# Shaping a minibinder against a Microgenomates AB hydrolase

The binder covers a surface of aromatic side chains fringed by charged ones, spread over the loops and helices of an AB hydrolase-1 domain-containing protein from the Microgenomates group. All structures and binding effects here are computed, not measured, and may be mistaken.

Target: MKKVAFVIPGFGYSPKREEYQAIGGFFRQKGIKPIYVEVKWKYSIISDNVSEFIKLFNHTKADRKYVLGFSFGAMIAYLSAAQEKVDALILCSLSPYFSEDLPDIKDSWKKYVGKKRLKDFEQISNNKLASKINSETYLLFGTKEGSEVKKRVKGTYNSLKNNKHLISLAGVKHNLTDERYLKEVEKIIDQLC

Starting binder, 63 residues: MTKKEIEKEVDRFVKRAERKPKKYGITDKELTKMKKKLEKLIKNDFDPEMFAAAFKLFDIVED

The binder's helix 1 rests against target W109 and Y112, and its helix 2 ends near target Y13. A loop sets binder F46 beside target P96 and H174, and helix 3 then runs past target Y97 and F11 toward K42.

## Helix 3 and its flanking contacts

The first variant, E7→D/K43→R/F55→I/D59→N, is predicted to weaken binding greatly. In the starting helix 3, F55 lies among target F11, F72, Y97 and F121, and D59 pairs with target R117. Shrinking one and neutralizing the other may be costly, but the variant has no reliable placement to confirm this.

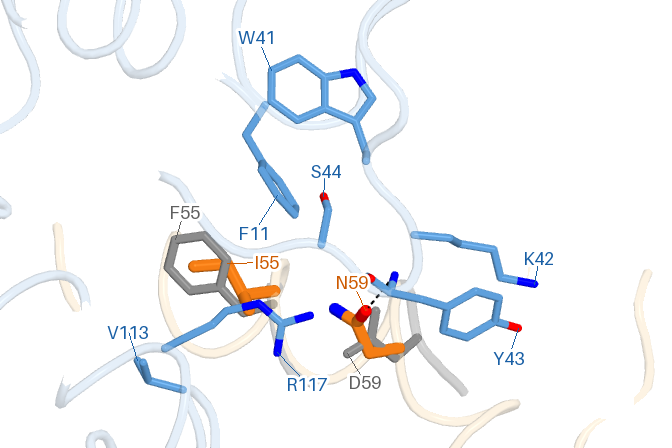
F55→I and D59→N near target F11, Y43 and R117, with old side chains gray, new ones orange and target residues blue. Each close-up shows one of several predicted models, with close polar atoms joined by dashes; the text goes by what most predictions agree on, which may be fewer bonds.

E7→F/D11→I/F46→L/E49→Y comes out far behind the start in the prediction. Its pose is uncertain, but the three acids it removes made polar contacts with target K106, S108, K111 and Y112. Largely hydrophobic side chains probably suit that edge poorly.

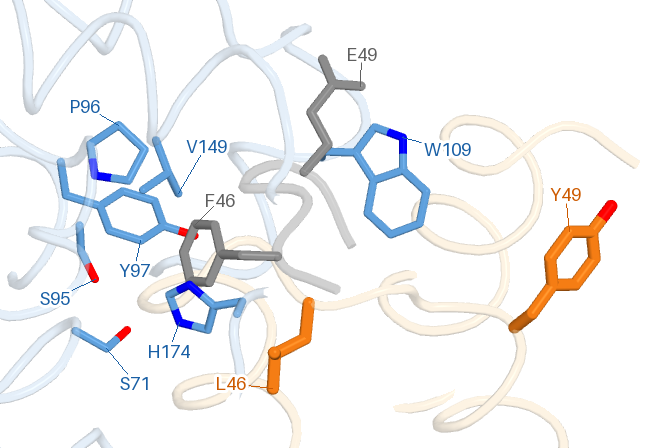
E49→Y and F46→L, overlaid on the earlier pose, near target P96, W109 and H174.

With K37→D/F55→M/F58→Y, predicted binding is sharply reduced. Binder K37, in helix 2, had no lasting target contact, while F58 lay against target F11, G12, W41 and K42. The model cannot place this variant, so the contacts leave the cause open.

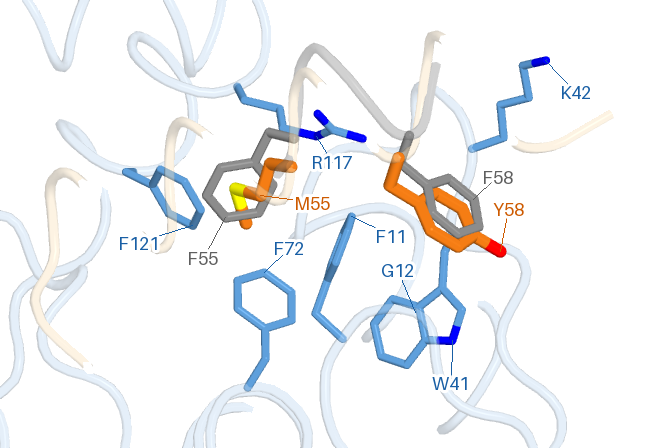
F55→M and F58→Y beside target F11, W41 and F72.

I42→M/F46→Y/P48→Y/A53→Y is much less likely to bind, by the model. Binder F46 and P48 sat side by side on target P96 and Y97. Enlarging both, along with A53, may crowd the start of helix 3, though no dependable structure shows it.

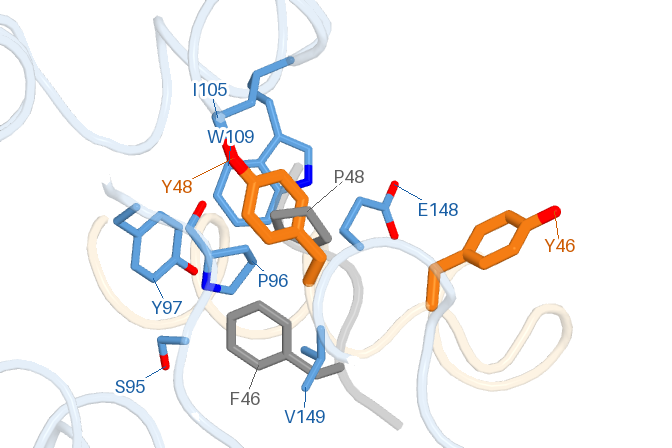
P48→Y and F46→Y near target P96, Y97 and E148.

R16→I/F51→Q/F55→M/F58→Y is predicted to stabilize the complex and replaces the start as the running best. Y58 keeps the old ring's neighbors and adds a backbone hydrogen bond with target K42. Flexible, nonpolar M55 still meets target F11, F72 and Y97 but lets go of V113, R117 and F121. Q51 retains target Y97 and loses F11, while position 16, in helix 1, stays off the interface. Binder E7 also trades target S108 for contact with Y112 and a salt bridge to K111. Since M55 and Y58 fared badly alongside K37→D, their value seems to depend on the rest of the binder.

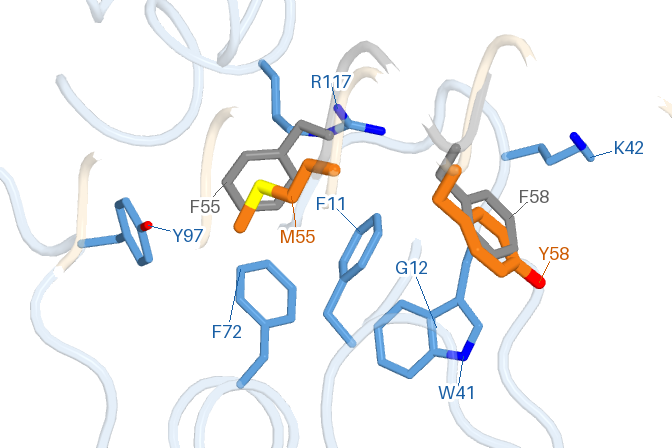
F55→M and F58→Y with target F11, K42, F72 and Y97.

## Around target Y97 and W109

E49→F/A52→V/D63→E falls far behind the new running best in the prediction. Early in helix 3, E49 hydrogen-bonded to the backbone of target K106, and A52 sat close against target Y97 and Y112. Phenylalanine cannot supply that bond and valine may be too bulky, though the new pose is unresolved.

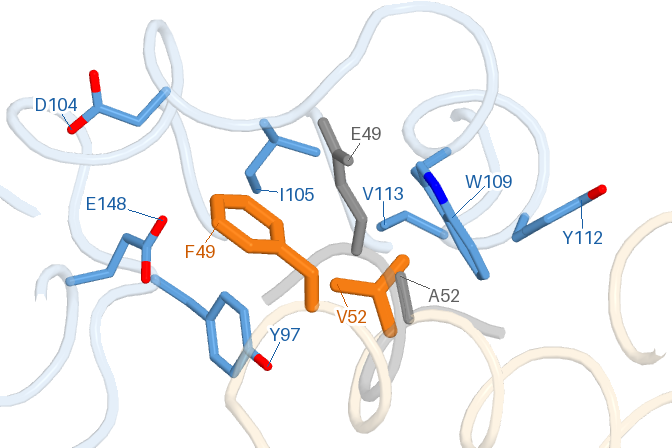
E49→F and A52→V near target Y97, W109 and Y112.

N44→K/F46→N/Q51→H/M55→F is predicted to destabilize the complex severely. F55 recovers its original contacts, but H51 only grazes target Y97, and K44 loses the hydrogen bond to target K173. N46 bonds to target H174 while abandoning P96 and V149. Restoring the ring at 55 apparently cannot offset the other changes.

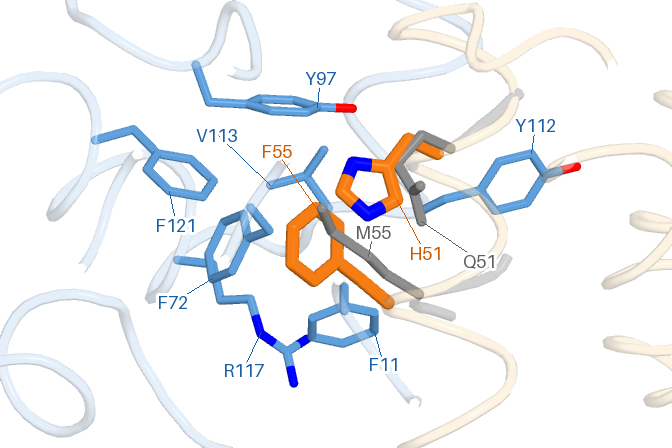
M55→F and Q51→H among target F11, F72, Y97 and F121.

For E49→D/A52→F/Y58→F/D59→S, predicted binding drops steeply, and no clear pose emerges. All four sit in helix 3. The shorter D49 may miss target K106, F52 may crowd target Y97, and S59 cannot form the salt bridge to target R117.

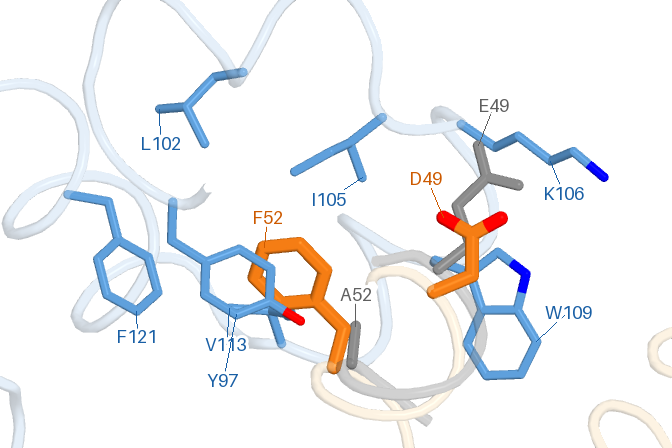
A52→F and E49→D near target Y97, K106 and W109.

The model makes D11→E/E49→K/Q51→D far less likely to bind and cannot settle its position. K49 would bring a positive charge near target K106, and D51 a negative one against the ring of target Y97. Either could be unfavorable.

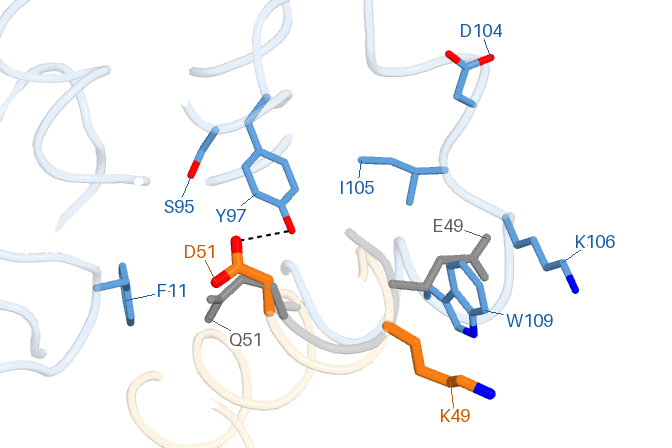
E49→K and Q51→D beside target Y97, I105 and K106.

E7→R/D45→E/E49→L/A52→P is also predicted to weaken binding greatly. Arginine turns binder E7's pairing with target K111 into a potential repulsion, leucine cannot hydrogen-bond to target K106, and proline may distort helix 3. These are chemical inferences, as the placement is unreliable.

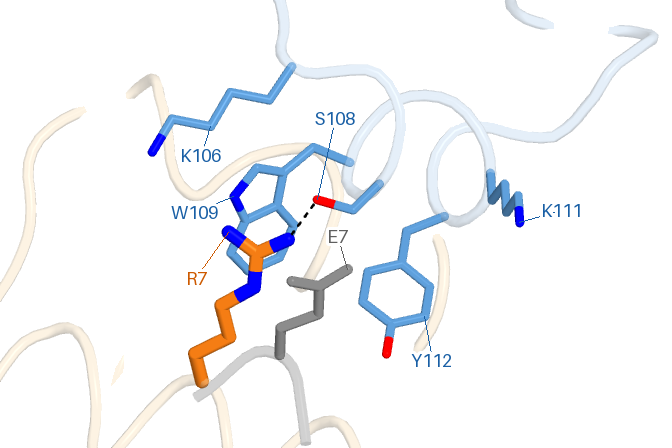
E7→R near target W109, K111 and Y112.

K43→E/N44→K/F46→N/P48→L comes out far behind in the prediction. Some contacts look attractive: E43 replaces a like-charge approach to target R17 with a salt bridge, and L48 reaches target P96 and W109. But N46 leaves target P96 and V149, K44 leaves target K173, and helix 1 loses contacts with target W109 and K111. Those losses seem to dominate.

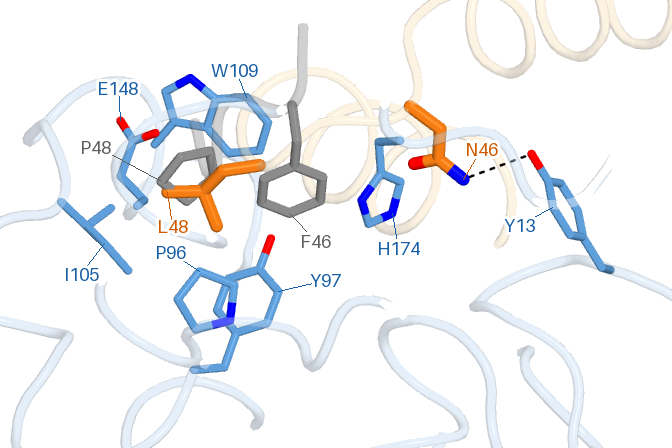
P48→L and F46→N among target Y13, P96, Y97 and H174.

Predicted binding is much reduced for I6→A/E39→R/E49→P/D59→G, which has no trustworthy pose. Binder I6 only brushed target W109, and E39 leaned on target Y13. The likelier costs are in helix 3, where proline and glycine remove the side chains that bonded to target K106, Y43 and R117.

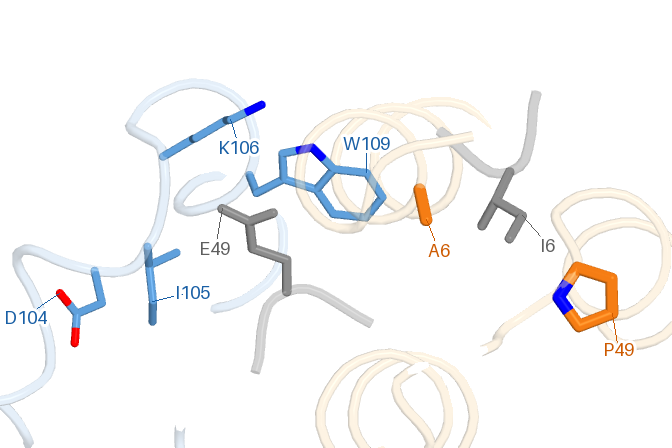
E49→P and I6→A, overlaid on the earlier pose, near target I105, K106 and W109.

## The target's P96 and F11 patches

Y24→H/P48→L/A54→F is predicted to strengthen binding and becomes the running best. At the head of helix 3, L48 keeps proline's contacts with target Y97, I105 and E148, adding P96, D104 and a backbone hydrogen bond with E148. F54 reaches target F11, where alanine made no lasting contact, and loop position 24 remains off the interface. The added hydrophobic contact plausibly outweighs a new like-charge approach between binder D47 and target E148. No replacement is isolated, however, and L48 also appeared in an earlier variant that fell behind.

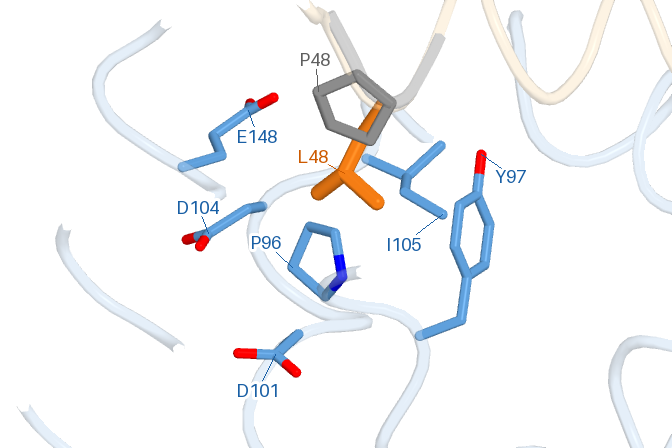
P48→L among target P96, Y97, D104, I105 and E148.

Against this design, K3→I/D11→E/F46→N is predicted to destabilize the complex greatly. In helix 1, K3 lay on target W109 and D11 bonded to target K111 and Y112. The new pose is uncertain, but losing the ring at binder position 46 is again a suspect.

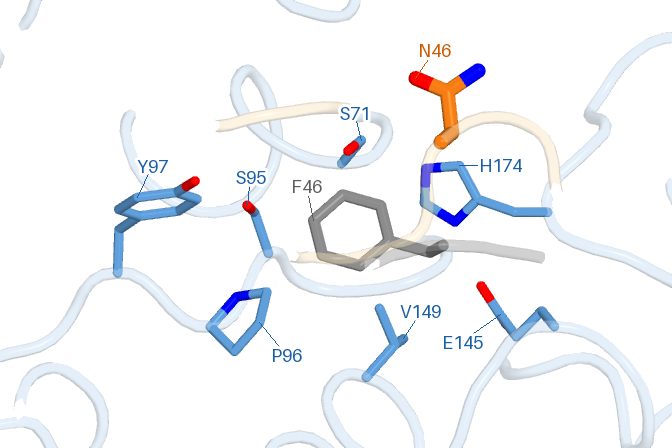
F46→N, overlaid on the earlier pose, near target P96, V149 and H174.

V10→L/N44→D/M55→E/Y58→W is far less likely to bind, by the model. L10 still touches target Y112, but D44 nearly loses target K173. E55 puts a charge against target F11 and gives up Y97 and R117, probably a poor exchange in so aromatic a patch. W58 keeps tyrosine's neighbors without the backbone bond to target K42.

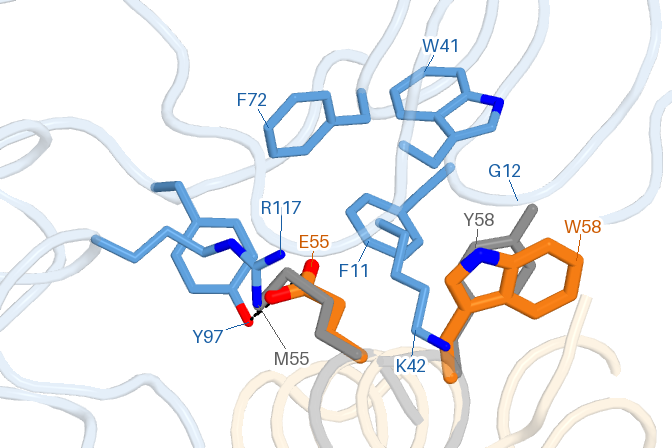
Y58→W and M55→E beside target F11, W41, K42 and Y97.

F46→K/M55→V/K56→A lands far behind in the prediction and cannot be placed securely. K46 would bring charge to target P96 and V149, V55 may be too short to span target F11 and Y97, and A56 removes the long side chain that lay on target Y112.

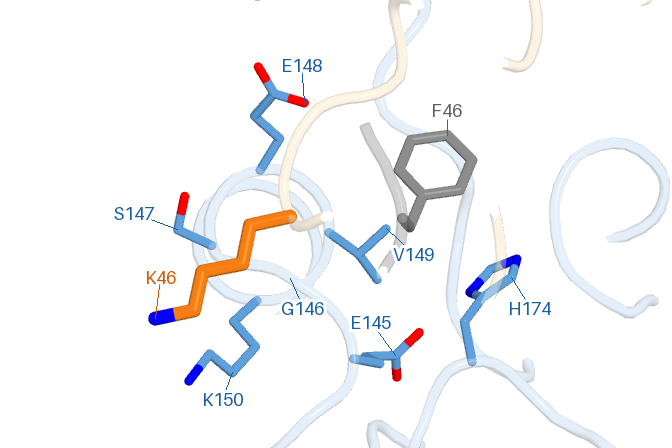
F46→K, overlaid on the earlier pose, near target E148, V149 and H174.

With E7→K/D11→K/D45→Q/F46→N, predicted binding is greatly reduced. Both lysines touch target W109, but the salt bridges to target K111 are gone, suggesting that this face of helix 1 benefits from acids. In the loop, Q45 makes no lasting contact, and N46 bonds to target H174 but loses P96.

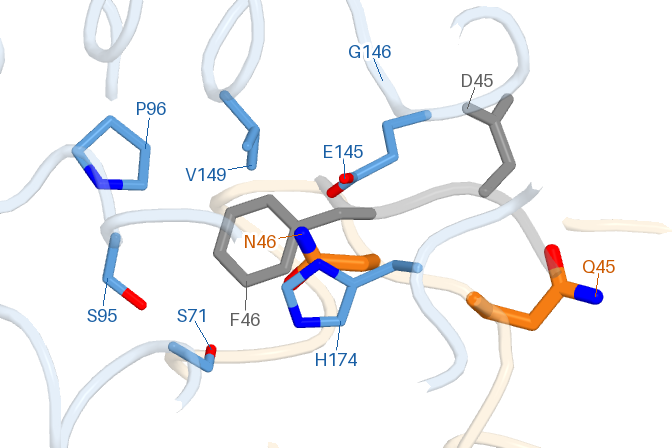
F46→N and D45→Q near target P96, E145, V149 and H174.

## The interface as a whole

The best design carries R16→I/F51→Q/F55→M/F58→Y together with Y24→H/P48→L/A54→F. It comes out far ahead of the start in the prediction, with moderate confidence in its modelled interface.

Final binder: MTKKEIEKEVDRFVKIAERKPKKHGITDKELTKMKKKLEKLIKNDFDLEMQAAFMKLYDIVED

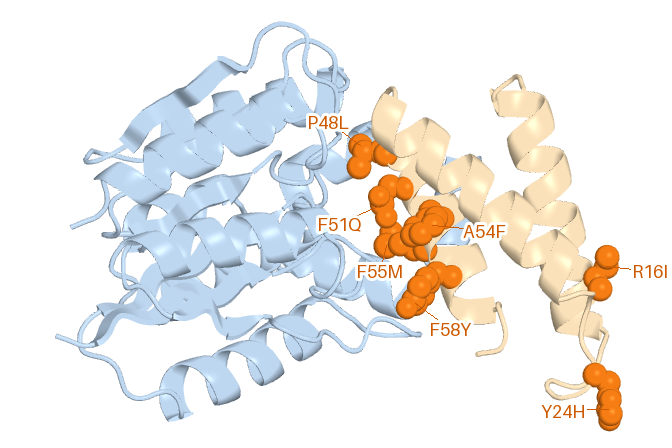
The final complex, with the target pale blue, the binder pale orange and side chains that differ from the start as orange spheres.

The predictions favor a hydrophobic strip running from the binder's loop along helix 3. F46 covers target P96, V149 and H174, and L48 covers target P96, Y97 and I105. F54, M55 and Y58 gather around target F11, while a small A52 sits close to target Y97. Acids flank the strip: binder E7 and D11 for target K111, E49 for the backbone of target K106, and D59 for target Y43 and R117.

Every variant combines replacements, so these preferences are patterns rather than isolated effects. Within that limit, the predictions favor keeping F46 and those acids unchanged, and avoiding bulk or proline at 52, a charged or β-branched residue at 55, and positive charge facing target K111.